Shaping a minibinder against a cupin domain-containing protein

This site asks a binder to grip a surface with few large hydrophobic side chains. On the target, a cupin domain-containing protein from Burkholderiales, short strands and loops mix small residues with hydroxyl groups, charges and scattered nonpolar patches. A binder has to cover the nonpolar parts while finding partners for any polar groups it buries.

Target sequence: MKFTKAITNTLGMLLFVSASFTFAQSTGLARALVTQGDVSIPNREAIIDNVKVIPAGTSGWHTHPGEESTYVSDGNLVLLVAGQPERKLAAGEGFVISAGVVHNIRNEGSKSVNLISVYVVEKGKPLASPAPAPKN

The starting binder has 73 residues in three helices: MSEEEEEEDDELIVKAMKEAYRKAKKYKKEGNPEKIREVYRDLVDELNELYDGQFNFSYEEVVALVDYLGELQ

A model of the two together, with the target as the first chain:
């Protein structure tokens, strides 16, 4: 999937910066915190989110400051990981994303996708950081 | 909640998004930005009401979603 590239000008930057924010954000995806707590690794925490991805929804390309282990609890998910072929995952399947690895998820179906996502990440950093789409 | 109820909700979401795209495209052609904003606000409200506040979809996410869906057409 390709997003239209933002046009950047010097003094007109405000208008085109707003368009760039649109490409960097998730769409049709929401997280609800299930639990959060300390782990034995210093300056790390565990987070469990319930994640809803409605039809056509996507996370956008992003990274986490730690490991993600995700279970697909309902629906069919498309997983994109930088440097890897696309994977399709059904309910009952899962995946692991290492810290700093650029990835994206999409719901290409007409049914919502539910995920249980477990993160073990650095405290005090954003859980997700937008990243540019990888070159392929 | 049963699988049949979730499937009905998903069908309503897809229908609502397609209708919002259609209305926004019409009002864009008519040069009516206030009506476009109203279309997207109504969709955001409907989506967040469907899930009883468990999930909070933002206006910007919904606008981007509908625009993305339109680019796939």
């Amino acid at each position: 999937m390709k997003f239209t590239k933002a046009i950047t000008n010097t003094l007109g930057m405000l208008l085109f910066v707003s368009a760039s924010f649109t490409f960097a954000q998730s769409t049709g995806l929401a997280r609800a915190l299930v639990t959060q707590g300390d782990v034995s690794i210093p300056n790390r925490e565990a987070i469990i989110d319930n994640v809803k991805v409605i039809p056509a929804g996507t996370s956008g390309w992003h990274t986490h400051p730690g490991e993600e282990s995700t279970y697909v609890s309902d629906g069919n998910l498309v997983l994109l990981v930088a440097g890897q072929p696309e994977r399709k995952l059904a309910a009952g399947e899962g995946f692991v994303i290492s810290a700093g690895v650029v990835h994206n998820i999409r719901n290409e179906g007409s049914k919502s996708v539910n995920l249980i996502s477990v993160y073990v990440v650095e405290k005090g950093k954003p859980l997700a950081s937008p990243a540019p789409a990888p070159k392929n | 909640m049963s699988e049949e109820e979730e499937e009905e909700d998903d069908e309503l979401i897809v229908k609502a998004m397609k209708e919002a795209y259609r209305k926004a495209k019409k009002y864009k052609k008519e040069g009516n930005p206030e009506k476009i904003r109203e279309v997207y606000r109504d969709l955001v409200d409907e989506l967040n009401e469907l899930y009883d506040g468990q999930f909070n979809f933002s206006y910007e996410e919904v606008v981007a979603l509908v625009d993305y869906l339109g680019e796939l057409q």

At the outset, binder helix 1 places D10 against target K111 and S112, I13 against target I54, and V14 against target P55. Helix 2 adds L47 and Y51 at target I54. The following loop lays F55 and F57 across target residues including A30 and K52, while helix 3 meets target S26, T27 and A56. All structures and binding outcomes here are computer predictions, not measurements. Mutations are always in the binder, and each trial builds on and is compared with the current lead, initially the starting design.

Trial 1, D10->S/F55->L, reduces predicted binding. Binder D10 had hydrogen bonded to the side chain and backbone of target S112, and F55 had covered target A30, A32 and N50 through K52. Both replacements are smaller, but the variant has no reliable placement on the target, and this pair alone cannot show which mutation is responsible.

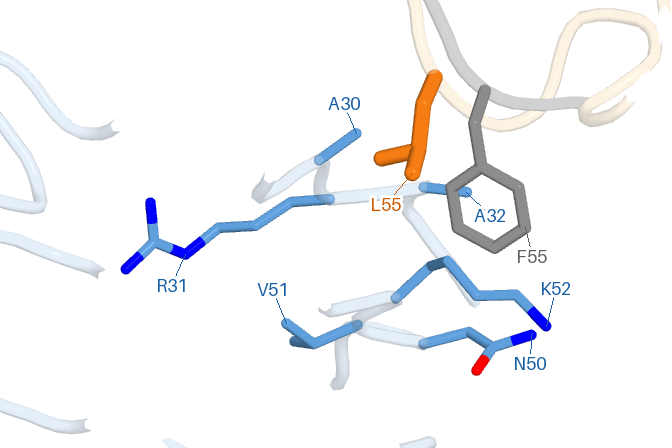
F55->L in the variant overlaid on the earlier pose near target A30, A32 and K52, with the old side chain gray, the new one orange and target residues blue. Dashes in these pictures mark polar contacts in a single prediction; only those that persist from model to model count as bonds in the text.

In trial 2, E7->A leaves predicted binding unchanged. The glutamate only grazes target K111, which suggests that it contributes little, although the variant's pose is too uncertain to confirm this. The starting design remains the current lead.

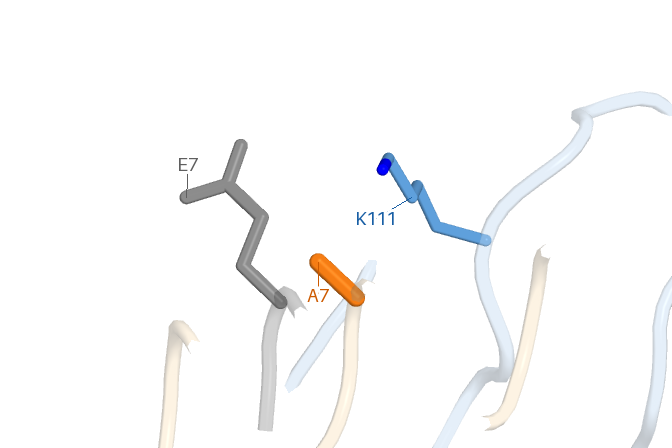
E7->A beside target K111.

Trial 3 makes E61->L, a poorer predicted binder. In helix 3, E61 had hydrogen bonded to target S26 and rested against S26 and T27. No dependable pose emerges for leucine, but a purely nonpolar side chain plausibly suits this hydroxyl-rich loop less well.

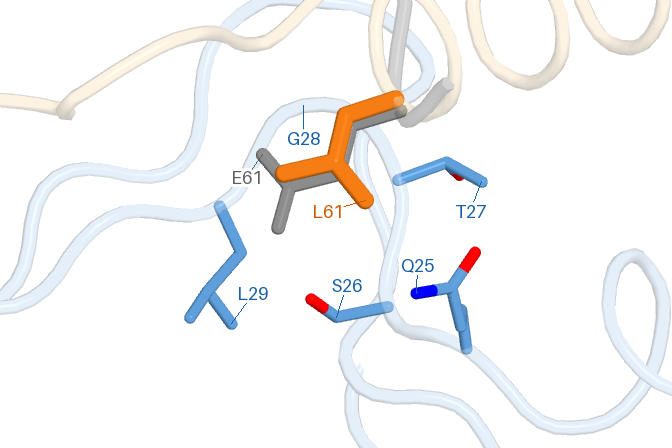
E61->L overlaid on the earlier pose, near target S26 and T27.

Trial 4, V14->T/L47->Y, is predicted to be harmful. Binder V14 had leaned on target P55, and L47 on target I54. Each mutation brings a hydroxyl to a nonpolar contact, and tyrosine adds bulk as well. Either could be costly, and the uncertain pose does not separate them.

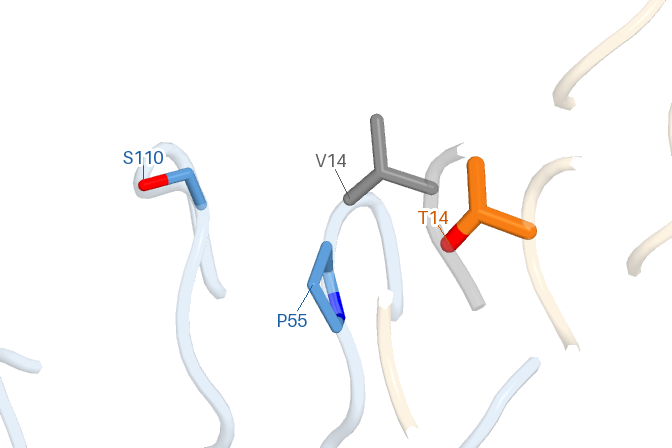
V14->T near target P55 and S110.

Trial 5 tests F55->L alone, and predicted binding is greatly improved. The binder shifts on the target: where phenylalanine reached toward A32 and N50 through K52, leucine settles on G28, L29 and A30. Binder E6 now meets target K52 and S112. Binder L47 leaves target I54, Y51 leaves K52 and F57 leaves G28, while E3 approaches the like charge of target D74.

A compact aliphatic side chain apparently allows a better overall seating, enough to outweigh those losses. The result also points to D10->S as the liability in trial 1, probably through disruption of the aspartate's hydrogen bonds. F55->L is carried forward.

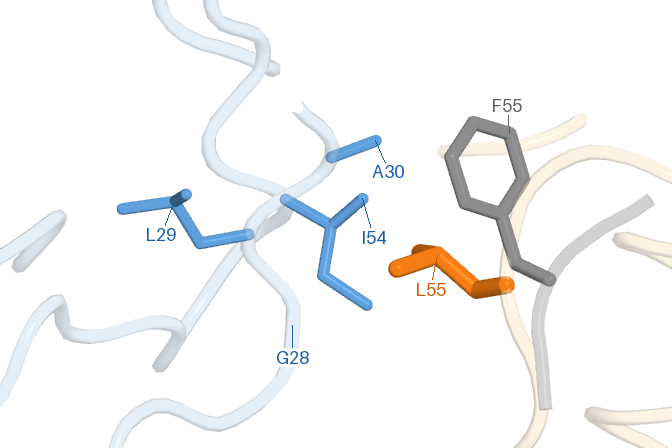
F55->L with the old binder overlaid on the new pose, beside target G28, L29, A30 and I54.

With Q54->E/L55->F in trial 6, predicted binding is sharply reduced. Binder Q54 had lightly touched target A30 and K52, and L55 had occupied the G28 to A30 patch. The variant cannot be placed with confidence. Restoring phenylalanine undoes the previous gain and may suffice to explain the drop, so the effect of glutamate remains unknown.

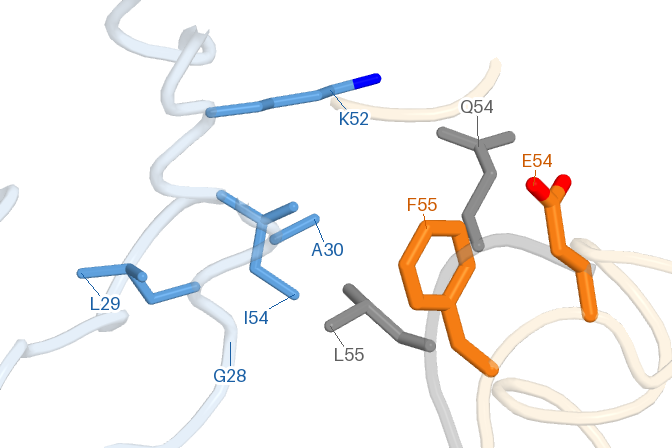
Q54->E/L55->F overlaid on the earlier pose, near target G28, L29, A30 and K52.

Trial 7, E61->A, gives a much poorer predicted binder. In the current lead, E61 lies against target T27 and hydrogen bonds to it through the binder backbone. Alanine keeps the packing but loses the bond. Binder F57 regains target G28, yet helix 1 loosens, with E6 losing its hydrogen bond to target N114 and both I13 and M17 leaving target P55. As leucine also fared poorly here, glutamate may help set the position of the whole binder.

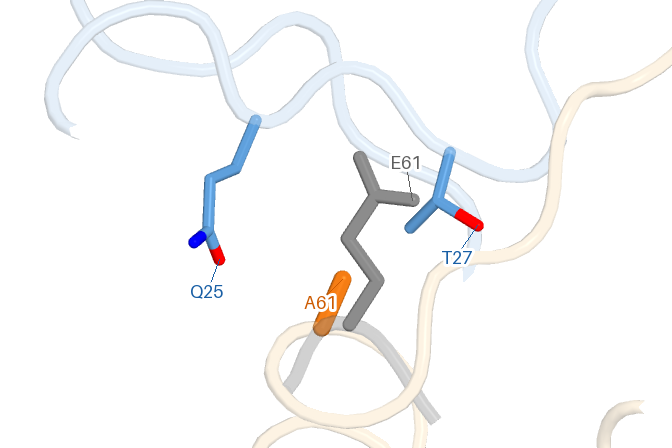
E61->A with the old binder overlaid on the new pose, near target Q25 and T27.

In trial 8, F57->Y is predicted to be very harmful. The phenylalanine in this binder loop sits against target I54, and tyrosine differs by just a hydroxyl. No trustworthy pose shows where that group goes, but it may be crowded or buried without a partner.

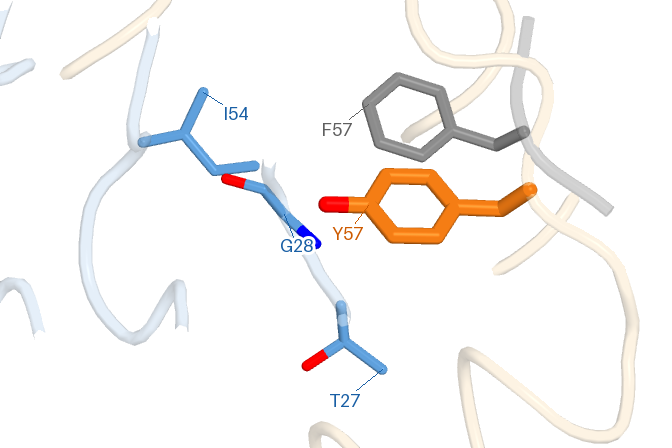
F57->Y among target T27, G28 and I54.

Trial 9, L65->N, strongly reduces predicted binding. Binder L65 spans target T27 and A56, both of which offer methyl groups. The variant's placement is unresolved, but an amide would be expected to pay for shedding water here while giving less nonpolar contact in return.

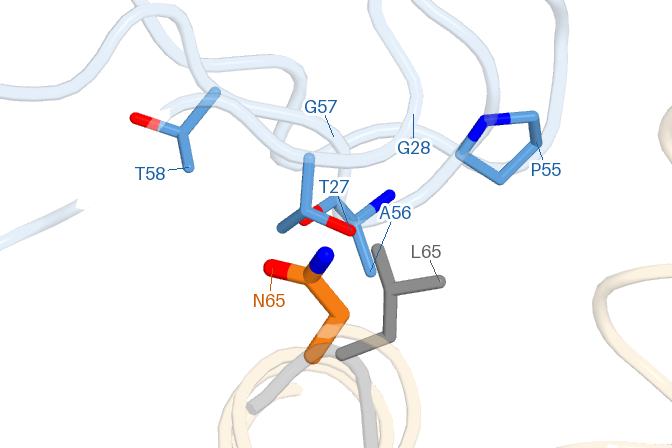
L65->N overlaid on the earlier pose, near target T27, P55 and A56.

F57->R, in trial 10, also yields a far poorer predicted binder. The ring that covered target I54 becomes a flexible, charged chain, and the complex has no well-defined pose. Together with the tyrosine result, this suggests that the position prefers a wholly nonpolar side chain.

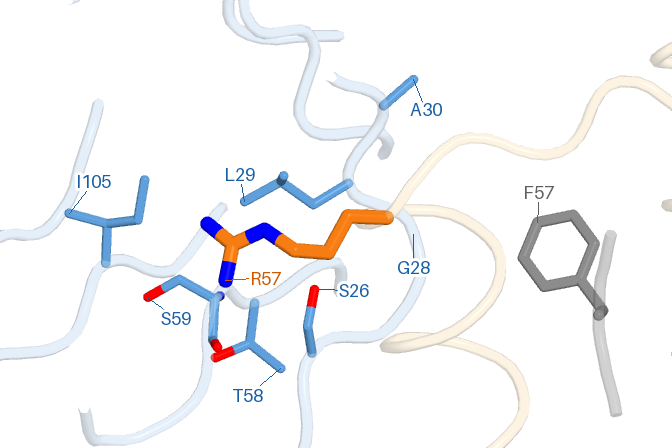
F57->R overlaid on the earlier pose, near target G28, L29, A30 and T58.

Trial 11 introduces L55->S, and predicted binding is reduced. Of the target patch from G28 to A30, serine reaches only A30. Binder F57 picks up target G28, but E6 loses target K52, D10 loses P55 and I13 loses I54. Leucine's advantage over phenylalanine therefore seems to involve more than being smaller: enough nonpolar bulk must remain to cover the patch.

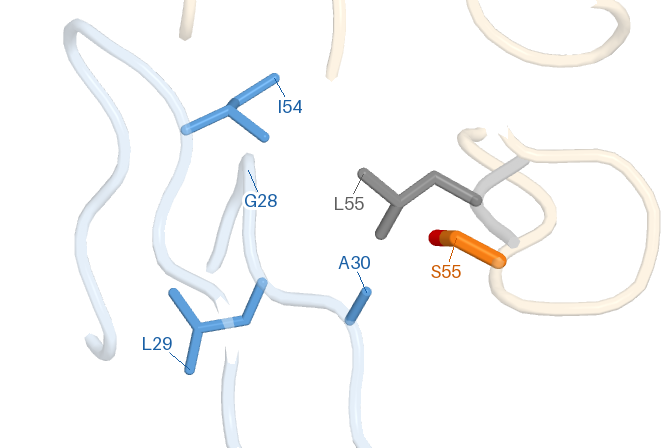
L55->S beside target G28, L29, A30 and I54.

In trial 12, L12->E improves predicted binding. Neither residue at this helix 1 position makes a lasting contact with the target, and the only interface change is the loss of a hydrogen bond between binder Y68 and target R106. The contacts do not explain the gain. L12->E joins F55->L in the current lead.

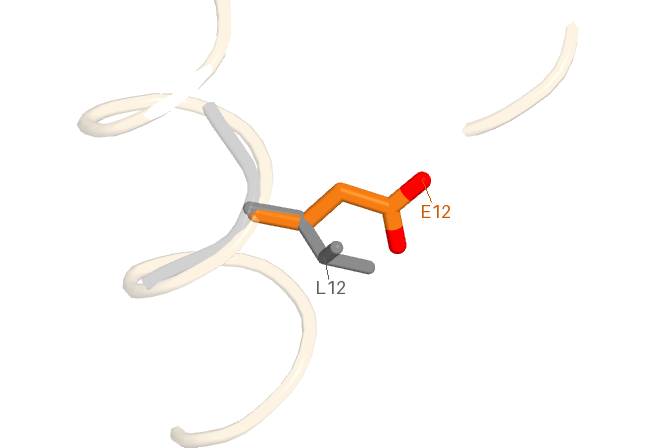
L12->E, with no target residue near enough to be drawn.

Trial 13, L55->N/E61->V, is predicted to be highly harmful. Binder L55 had covered target G28, A30 and I54, while E61 held target T27. The pair puts an amide at a nonpolar contact and a branched hydrocarbon beside a polar loop. Earlier single mutations make both suspect, but neither is isolated here, and the pose is unreliable.

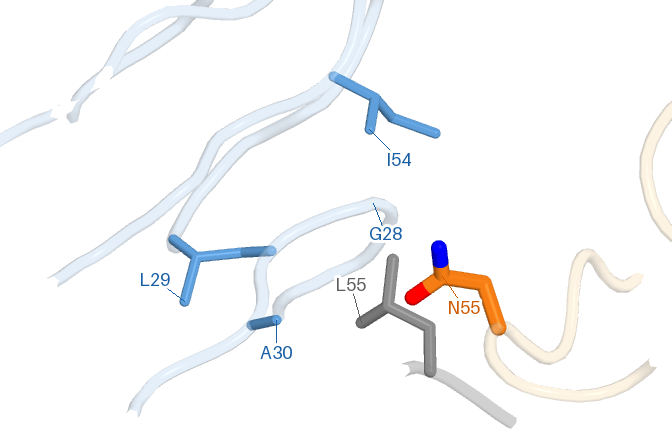
L55->N near target G28, L29, A30 and I54.

For A64->Q in trial 14, predicted binding is essentially unchanged. Alanine scarcely reaches target T27, whereas glutamine lies against both Q25 and T27. Binder L55 also gains target L29, and Y68 recovers its hydrogen bond to target R106. Added contact evidently need not bring a net benefit, and the current lead keeps alanine.

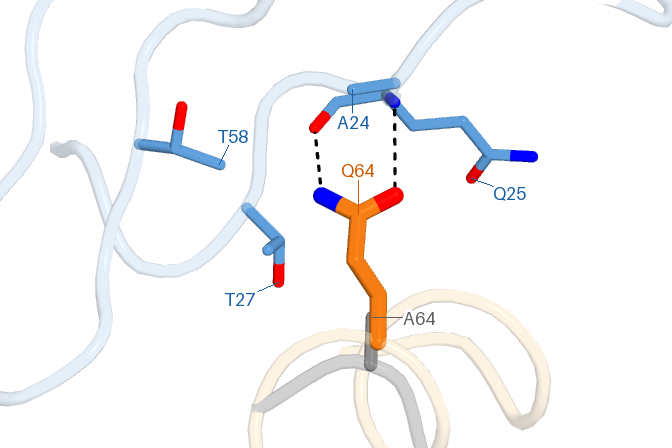
A64->Q beside target Q25 and T27.

Trial 15, Q54->N, makes a much poorer predicted binder. In the current lead, binder Q54 hydrogen bonds to target K52. Asparagine has the same amide on a chain one carbon shorter, so it may fall short of the lysine, though no credible pose is available to check this.

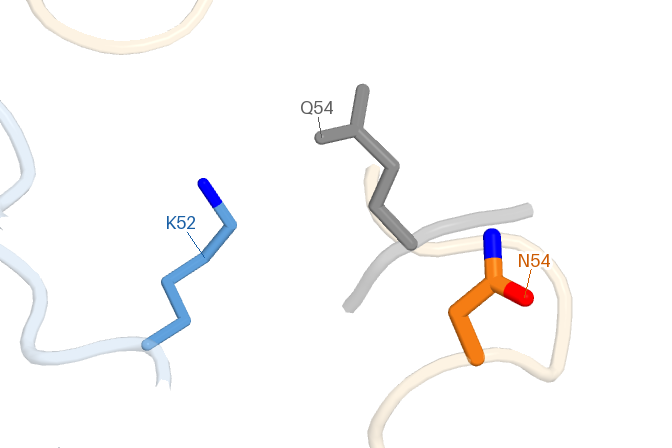
Q54->N beside target K52.

In trial 16, Y68->H is predicted to be harmless, with no clear gain. Binder Y68 had contacted target A56, R106 and E108, hydrogen bonding to E108. Histidine stays on A56 and bonds to its backbone instead. Binder A64 and L69 close on target T27 and A56 respectively, while L55 leaves target G28. These exchanges appear to balance, and the mutation is not kept.

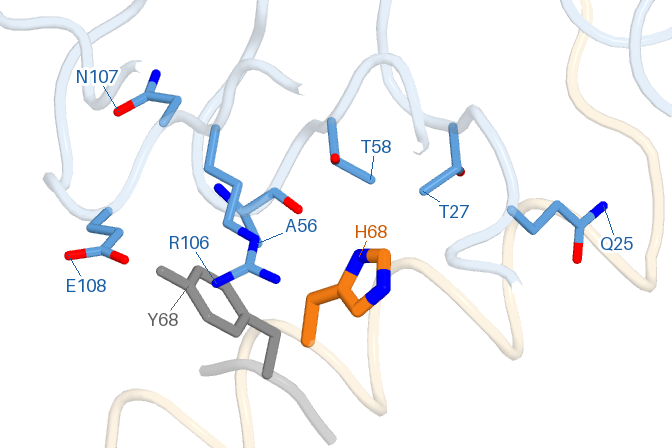
Y68->H near target A56, R106 and E108.

Trial 17 makes Y68->N, and predicted binding is improved. Asparagine likewise gives up target R106 and E108, keeping A56 and hydrogen bonding to its backbone. Binder A64 gains target T27, although Q54 loses its bond to target K52 and L55 loses target G28 and I54. A small amide may fit this backbone more comfortably than a ring, but the contacts alone do not explain its edge over histidine. Y68->N enters the current lead.

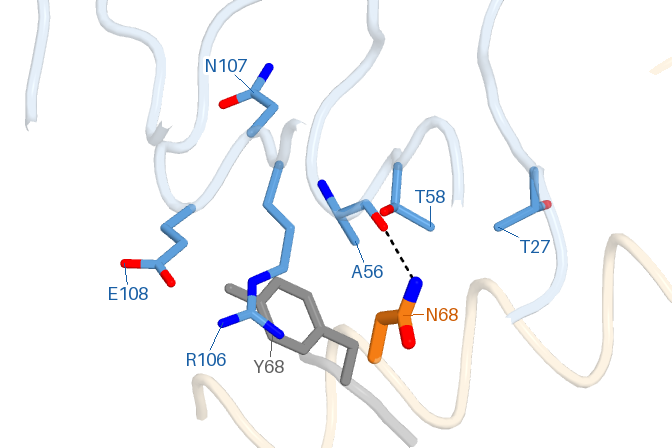
Y68->N near target T27, A56 and E108.

Trial 18, K23->L/L69->Y, produces a better predicted binder. Binder position 23 has no persistent target contact before or after, and position 69 only brushes target A56 with either side chain. The new contacts arise elsewhere, with binder L55 on target G28 and L29 and binder E71 on target T22. The effect may be indirect and cannot be assigned to either mutation. Both are carried forward.

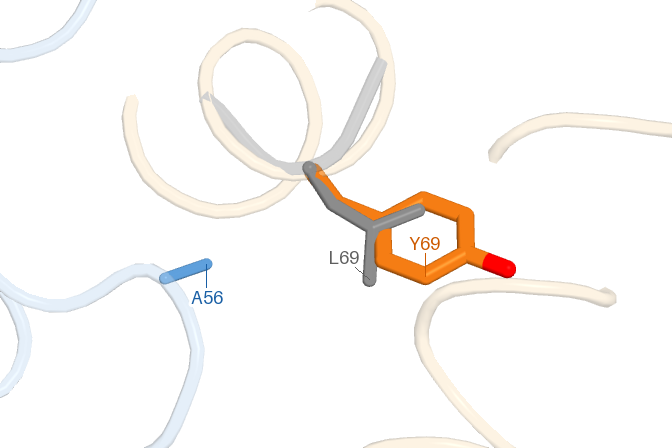
L69->Y beside target A56.

In trial 19, E6->Y/L65->K greatly reduces predicted binding. Binder E6 had formed a salt bridge with target K52 and a hydrogen bond with N114, despite the nearby negative charge of target D74. Binder L65 had covered target T27, I54 and A56. The pair removes the salt bridge and puts a charge at a nonpolar contact. With no convincing pose and both made together, their shares of the loss are unknown.

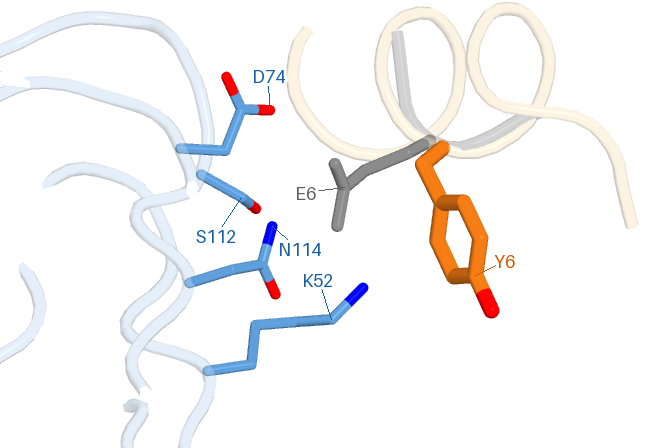
E6->Y overlaid on the earlier pose, near target K52, D74, S112 and N114.

The best design overall is the one from trial 18, carrying L12->E/K23->L/F55->L/Y68->N/L69->Y. Its predicted binding is greatly improved over the start, and its interface is modelled with confidence.

Final sequence: MSEEEEEEDDEEIVKAMKEAYRLAKKYKKEGNPEKIREVYRDLVDELNELYDGQLNFSYEEVVALVDNYGELQ

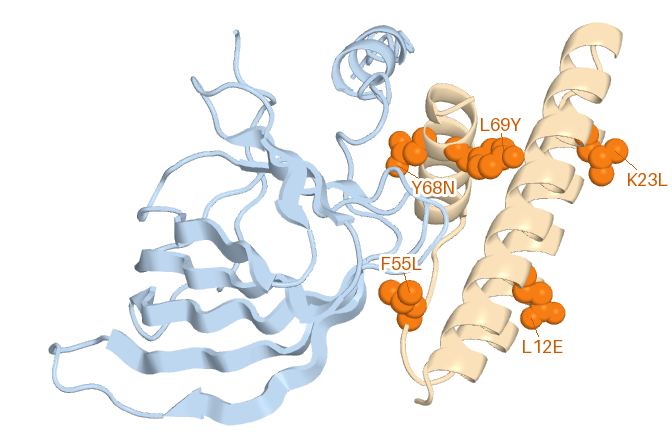
The final complex, with the target pale blue, the binder pale orange and side chains that differ from the start shown as orange spheres.

The predictions favor a nonpolar center over target G28 to A30 and I54 to A56. Binder position 55 does best with leucine, ahead of both the larger phenylalanine and the smaller serine. Position 57 favors phenylalanine over tyrosine or arginine, and position 65 favors leucine over asparagine. Binder I13, V14, M17 and Y51 complete the cover of target I54 to A56, though none is tested alone.

Around that center, the predictions favor polar groups of suitable reach: binder D10 at target S112, Q54 at target K52, and E61 beside target T27. Binder E6 pairs with target K52 and N114, although its own contribution is not isolated. At position 68, asparagine is preferred, and in the final model it bonds to the backbones of target F23 and A56. The changes to avoid are adding polarity at the nonpolar center, shortening Q54, and replacing E61 with a hydrocarbon side chain.